A proline on a surface loop marks this site on the target, a YcfA family protein from Pseudomonadota. Nearby strands offer a methionine, a valine and arginines, and a helix adds lysines. The binder is a 121-residue nanobody.

Target sequence: MYRVYKRYMNSADLIRELKKAGWMEVRSRGSHHIFRHPDHGHSVTVPHPKKGLGKGLVAAIRKQAGLK

Starting binder: QVQLQESGGGLVQPGGSLRLSCAASGFTVRNDPMYWVRQAPEKGLEWVSTIEKGDGDTYYKESVKGRFTVSRDNAKNTLYLQMNSLKPEDAAQYYCATFQDDPWSTVIYYRGQGTQVTVSS

Here is the predicted structure of the unmutated complex.
Amino acid sequence: MYRVYKRYMNSADLIRELKKAGWMEVRSRGSHHIFRHPDHGHSVTVPHPKKGLGKGLVAAIRKQAGLK
Amino acid sequence: QVQLQESGGGLVQPGGSLRLSCAASGFTVRNDPMYWVRQAPEKGLEWVSTIEKGDGDTYYKESVKGRFTVSRDNAKNTLYLQMNSLKPEDAAQYYCATFQDDPWSTVIYYRGQGTQVTVSS
């Protein structure tokens, strides 16, 4: 069975993954939700709410957050 | 004006328990996400636990999940970390921390002075 299309299709799921890794929202500007983590010197931004995020954007956000 | 003061550290045997406190002033702990982080000698800072603002959820580093519990007493403006089943690898200086959003577009990181947790036989 194909699993390529099941990963992080909506922003709520991606945000949950970020929170489980210690990232918390510290600011929002419109649909842009900004997250910080005490071990990282940079922010991660997630567009939210979104029913579907592109695979490239999800991969970029995960890389920024130190997730695989 | 923001101040965080940790307390409750000490020496315990493996398997023991400690409860850390973080007294906050200059802000309301309910209004911001709060963190516990730790640093062992000659090691980098390590995230331990987070509690969301308001009535939000709690999150834990995998190695402490099930053993540590973060909580907040809003009436006392105090954050807690209950640490059970302590292991030698948990020995560290423990800090509470938060990020504050400045209206002029700066996010400021605040951290207390820390409290020492030592685990040895």
């Amino acid at each position: 069975m194909y699993r390529v299309y099941k990963r992080y299709m909506n922003s709520a799921d991606l945000i949950r993954e970020l929170k489980k890794a210690g990232w918390m929202e510290v600011r929002s500007r419109g649909s842009h939700h900004i997250f910080r983590h005490p071990d990282h010197g940079h922010s991660v931004t997630v567009p939210h709410p979104k029913k579907g995020l592109g695979k490239g954007l999800v991969a970029a956000i995960r890389k920024q957050a130190g997730l695989k | 004006q923001v101040q965080l003061q940790e307390s409750g550290g000490g020496l315990v045997q493996p398997g023991g328990s400690l409860r850390l406190s973080c007294a906050a002033s200059g802000f309301t702990v309910r209004n911001d996400p709060m963190y516990w982080v730790r640093q062992a000698p000659e090691k980098g800072l390590e995230w331990v636990s987070t509690i969301e603002k308001g009535d939000g959820d709690t999150y834990y580093k995998e190695s402490v999940k099930g053993r540590f519990t973060v909580s907040r007493d809003n009436a006392k403006n105090t954050l807690y970390l209950q640490m059970n089943s302590l292991k030698p690898e948990d020995a560290a200086q423990y800090y509470c921390a938060t990020f504050q959003d400045d209206p002029w577009s700066t996010v400021i990181y605040y951290r207390g002075q820390g409290t020492q947790v030592t685990v040895s036989s």

All structures and effects on binding here are computed predictions, not measurements. Numbering runs sequentially along each chain and follows no antibody scheme. Each candidate makes replacements in the reference, the best binder so far, and is compared with it.

## Candidate 1: F99→D/V107→I

In CDR3, F99 lies against target V26, R36, H37 and P38, and V107 against target V26. The predicted direction for binding is steeply downward. No reliable pose emerges. Putting a charge in place of a well-packed ring is the likely cause, though neither replacement is isolated.

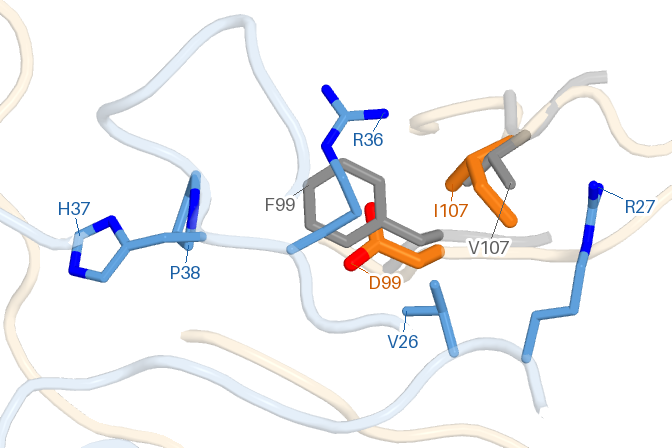
F99→D/V107→I overlaid on the reference pose, with old side chains gray, new ones orange, and target V26, R27, R36, H37 and P38 blue. Only one of the repeated predictions is pictured each time, with dashes for its possible hydrogen bonds; the text goes by what most predictions agree on, which may be fewer bonds.

## Candidate 2: W104→E

W104 in CDR3 has no lasting contact with the target. Under W104→E, predicted affinity hardly moves. Glutamate finds no partner either, which probably explains the tolerance. The reference stays.

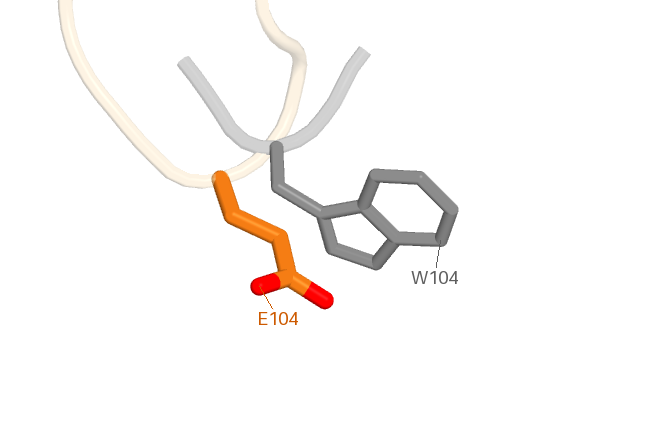
W104→E, with no target residue near enough to draw.

## Candidate 3: F99→D/T106→R

The packed F99 ring is replaced along with CDR3's T106, which grazes target R27. If both replacements are introduced, the computed verdict is severe impairment. Again the binder cannot be placed reliably, pointing to the shared F99→D.

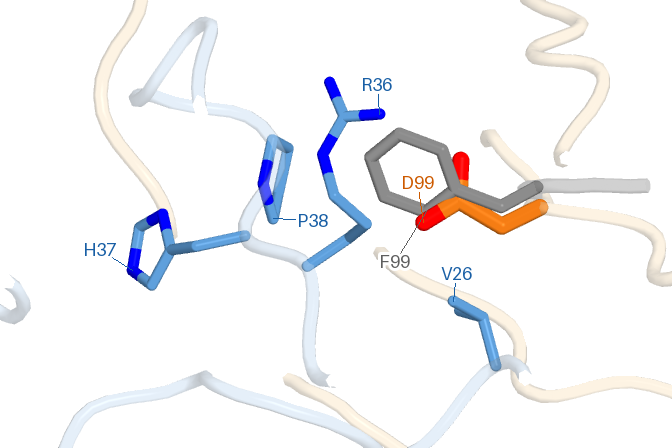
F99→D overlaid on the reference pose, near target V26, R36, H37 and P38.

## Candidate 4: Y35→V/Y109→V

Y35 in CDR1 touches target M24 and P38, and Y109 in CDR3 also meets that proline. Predicted binding with this pair worsens. Neither valine reaches target P38, and target M24 loses binder E52 and Y59 while gaining F99. The short side chains may leave the proline poorly covered.

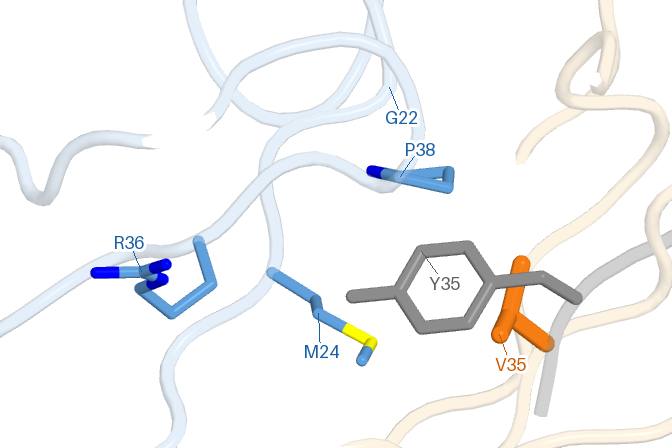
Y35→V near target G22, M24, R36 and P38.

## Candidate 5: S105→Q/Y109→L

In CDR3, S105 brushes target R27 and Y109 rests on target P38. Put simply, the pair is predicted to make the binder stick more tightly. Q105 gains a backbone hydrogen bond to target R27, while leucine preserves the proline contact. Either could contribute, and both enter the reference.

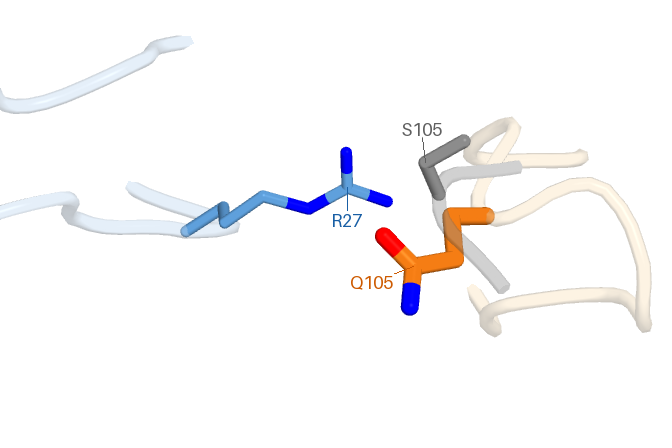
S105→Q beside target R27.

## Candidate 6: F99→S/V107→Y

F99 spans target V26 and R36 through P38, while V107 touches target V26 and makes a backbone hydrogen bond to R36. In summary, predicted binding heads sharply downward. S99 bonds to the target's E25 backbone and Y107 leans on its V26 and R36, but the pose shifts. Binder P33 leaves target M24, and binder Y35 and V37 leave target P38, suggesting that the F99 ring helps seat the whole nanobody.

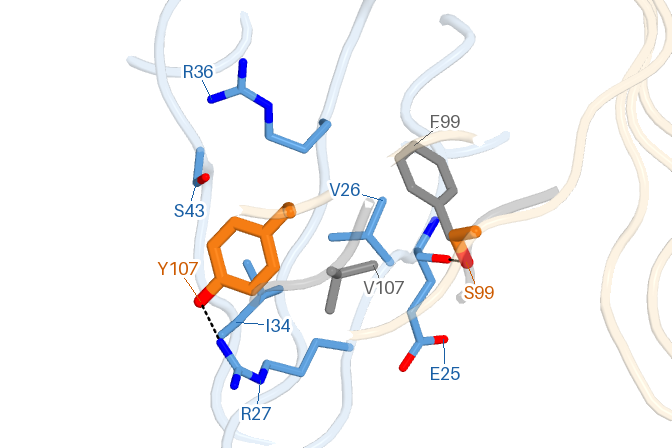
F99→S/V107→Y near target E25, V26, R27 and R36, with the old binder overlaid on the new pose.

## Candidate 7: Y35→N

Y35 bridges target M24 and P38. Under Y35→N, modelled affinity stays about level. Asparagine keeps only the proline contact, so a ring seems dispensable here. The reference retains tyrosine.

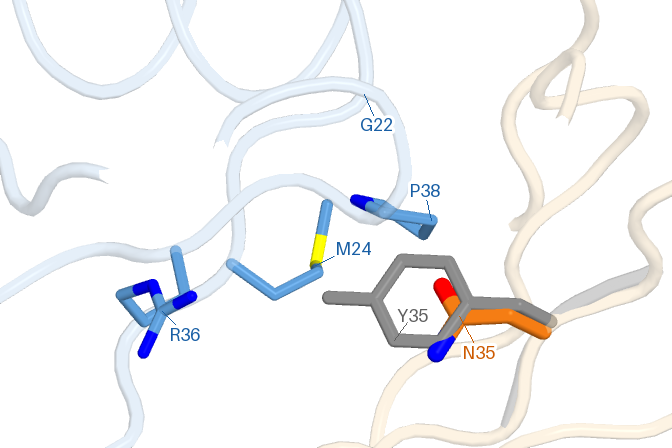
Y35→N near target G22, M24, R36 and P38.

## Candidate 8: Y35→R/D101→G

Y35 touches target M24 and P38, and CDR3's D101 forms a salt bridge with target R27. If both are replaced, the expected result is heavy impairment. R35 keeps the packing, but the salt bridge goes, as do Q105's bond to target R27 and V107's contact with target V26. Binder P103 and W104 now meet target R27 and R29, respectively. Adding positive charge while removing negative charge probably suits this basic surface poorly.

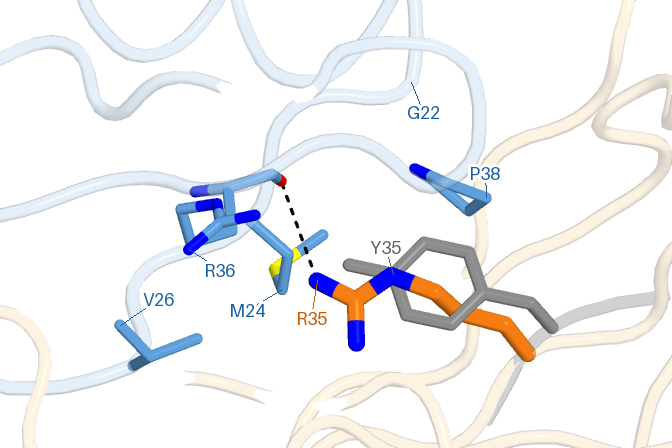
Y35→R near target M24, V26, R36 and P38.

## Candidate 9: Y59→Q

Y59 in CDR2 lies across target K19, K20 and M24. Binding with Y59→Q is predicted to worsen. Glutamine reaches only target K19, apparently lacking the broad face that covers the methionine and the lysines' hydrocarbon stems.

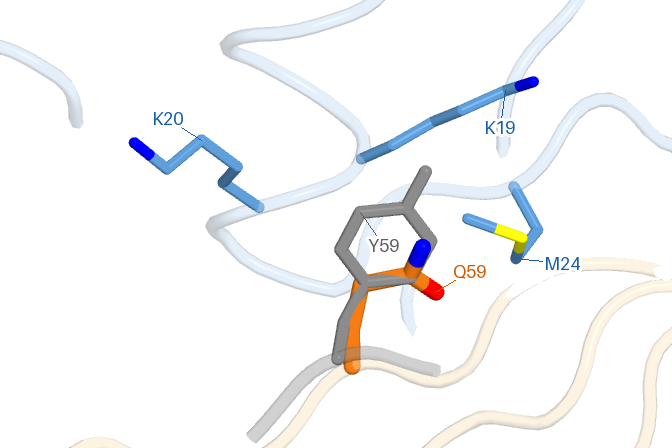
Y59→Q near target K19, K20 and M24.

## Candidate 10: V107→W

V107 touches target V26 and has a backbone bond to target R36. Put simply, the binder should stick much as before, according to the prediction. Tryptophan adds packing against target R27 and R36, but Q105's hydrogen bond disappears, perhaps cancelling the gain. The replacement is not kept.

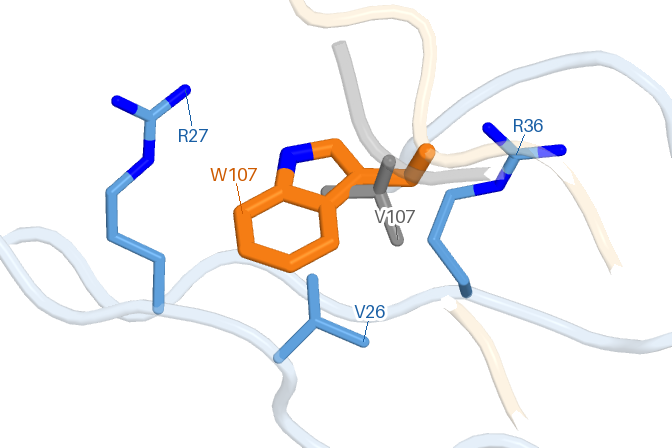
V107→W near target V26, R27 and R36.

## Candidate 11: Y59→L

Leucine replaces the ring covering target K19, K20 and M24. The computed direction for binding is far downward. No dependable pose remains to explain why, but hydrophobicity alone appears insufficient here.

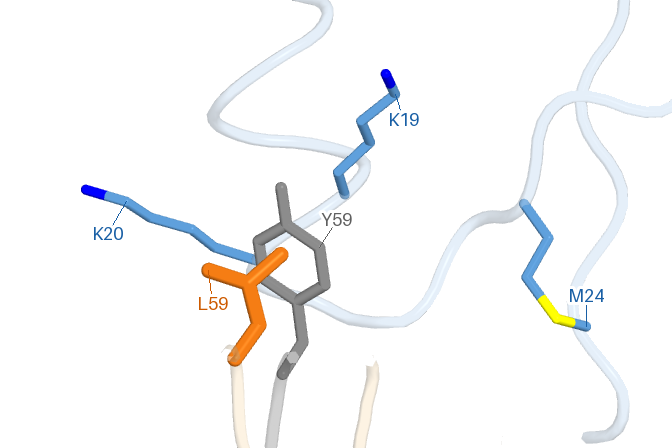
Y59→L with target K19, K20 and M24.

## Candidate 12: Y59→T/F99→Y

Y59 covers the target's lysines and M24, and F99 its V26 and R36 through P38. Under this pair, predicted affinity falls steeply. T59 and Y99 bond to the target backbone at K19 and H37, respectively, and Y35 does so at G22 and R36. However, T59 misses target M24 and Y99 misses target P38. The added hydrogen bonds seem a poor trade for that packing.

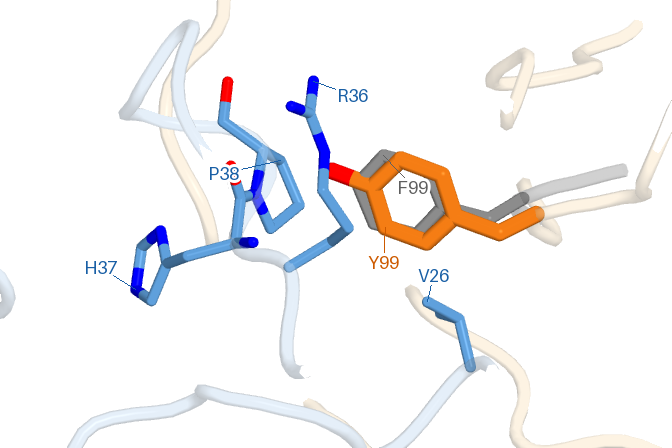
F99→Y near target V26, R36, H37 and P38.

## Candidate 13: L109→K

L109 rests on target P38. If lysine is introduced, the modelled verdict is impairment. K109 still touches the proline and even bonds to its backbone, so the contacts do not explain the loss. Partly burying a charge may be the cost.

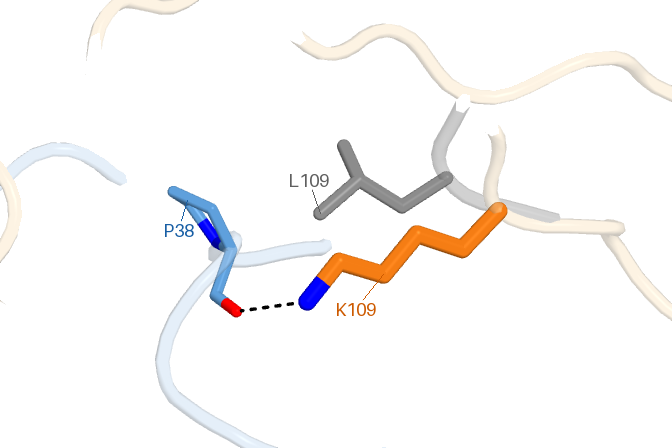
L109→K beside target P38.

## Candidate 14: P33→M/E52→W

P33 in CDR1 and E52 in CDR2 both touch target M24, and E52 forms a salt bridge with target K19. Predicted binding with these replacements worsens greatly. M33 still meets the methionine and W52 the lysine, but the charge pair is gone and Y59 loses target M24. Crowding and the missing acid may both matter.

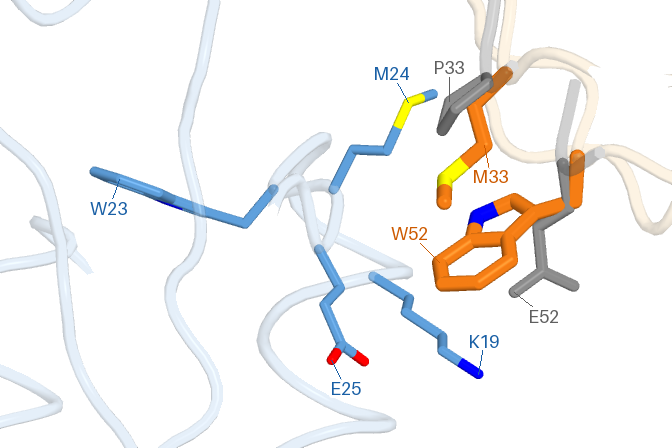
P33→M/E52→W near target K19, W23, M24 and E25.

## Candidate 15: E52→D

E52 lies against target M24 and K19, pairing with the latter's charge. Put simply, E52→D gives a tighter predicted grip. Aspartate keeps the salt bridge and methionine contact, and Y35 gains a hydrogen bond to the target's R36 backbone. The shorter acid may pair up with less loss of freedom. It joins the reference.

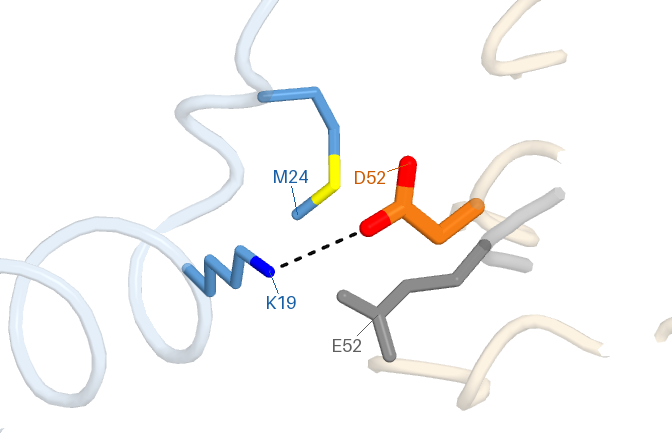
E52→D near target K19 and M24.

## Candidate 16: Y59→G/D101→G

Y59 covers target K19, K20 and M24, while D101 pairs with target R27. In summary, expected binding goes down. G59 only skims the lysines, G101 has no stable partner, and V107 loses its backbone bond. New contacts from binder D57, P103 and W104 to target K19, R27 and R29, respectively, may soften the loss.

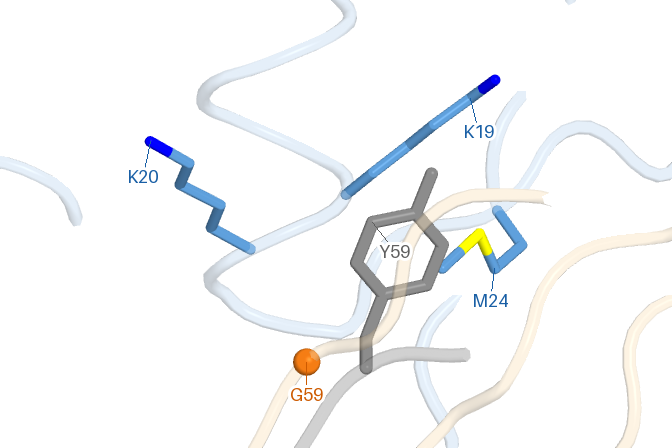
Y59→G near target K19, K20 and M24.

## Candidate 17: P33→D/V107→P

P33 touches target M24, and V107 makes a backbone bond to target R36. Under this pair, computed affinity moves downward. P107 keeps that bond and lies against target V26 and R27, and D33 still meets the methionine. However, D52 loses target K19 and M24, and Y35 loses its hydrogen bond. The new acid may repel D52.

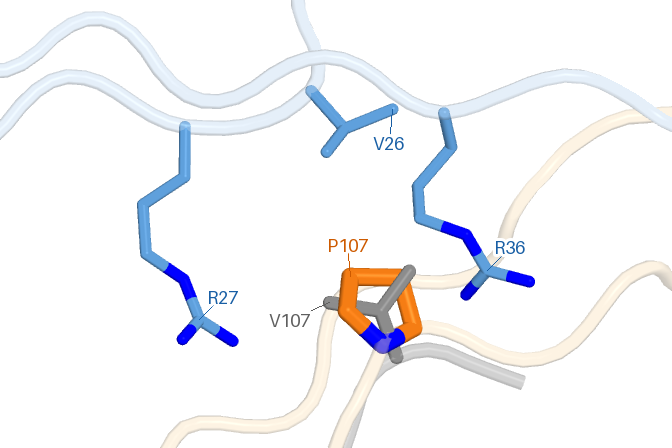
V107→P near target V26, R27 and R36.

## Candidate 18: V107→P/I108→T

V107 bonds to target R36, whereas its CDR3 neighbour I108 makes no persistent contact. If both are replaced, the predicted verdict is essentially no change. P107 keeps the bond and touches target V26, and T108 stays free. This suggests P33→D was the liability in the previous candidate. The reference stands.

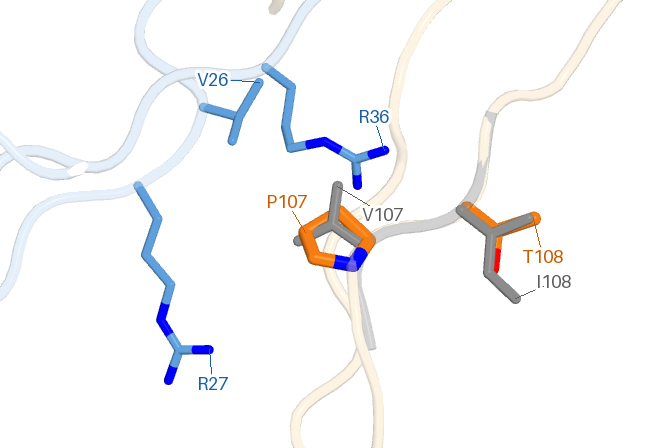
V107→P/I108→T near target V26, R27 and R36.

## Candidate 19: Q105→G/V107→I

Q105 and V107 make backbone hydrogen bonds to target R27 and R36, respectively. Binding with this pair is predicted to improve. G105 lets go of the target, while I107 keeps its bond and settles against target V26 and R27. Extra packing, a more flexible loop or both may be responsible, and both replacements are kept.

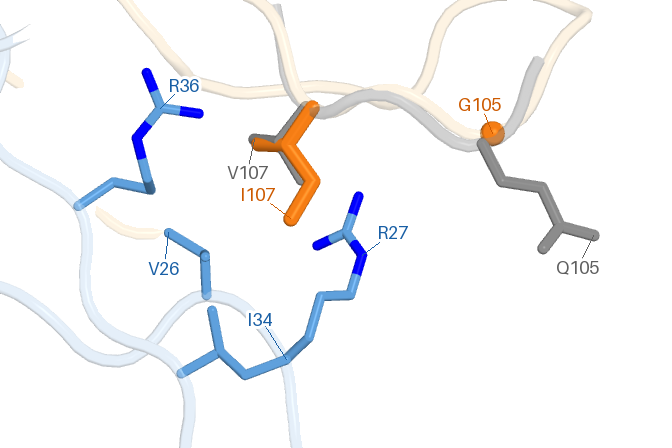
Q105→G/V107→I near target V26, R27, I34 and R36.

## The resulting design

Candidate 19 is the best overall. It carries E52→D/S105→G/V107→I/Y109→L relative to the start, with far better predicted binding and a confidently modelled interface.

Final binder: QVQLQESGGGLVQPGGSLRLSCAASGFTVRNDPMYWVRQAPEKGLEWVSTIDKGDGDTYYKESVKGRFTVSRDNAKNTLYLQMNSLKPEDAAQYYCATFQDDPWGTIILYRGQGTQVTVSS

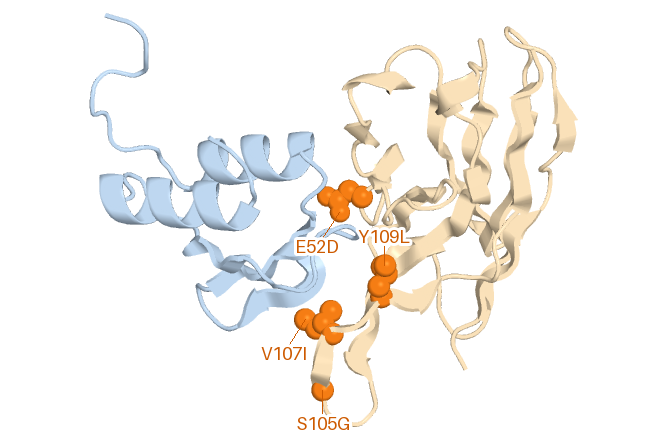
The final complex, with the target pale blue, the binder pale orange and side chains that differ from the start as orange spheres.

## What this target wants

The predictions favor close, mostly nonpolar packing over target M24, V26 and P38. Phenylalanine at binder position 99 and tyrosine at 59 appear central, since every candidate replacing either fares worse. Binder V37 and W47 in the framework also cover the proline, and T50 meets the methionine, though none of these is varied.

Around that core, the predictions favor acids facing the target's basic residues: aspartate at 52 for target K19 and, less certainly, at 101 for target R27. Leucine suits 109, and 107 accepts several nonpolar shapes that preserve its backbone bond to target R36, faring best as isoleucine alongside glycine at 105. Positions 104 and 108 look tolerant, and 35 accepts asparagine.

The predictions disfavor trading ring packing for hydrogen bonds and placing lysine at 109. Paired replacements also caution against arginine at 35, an acid at 33, and bulk at 33 and 52 together.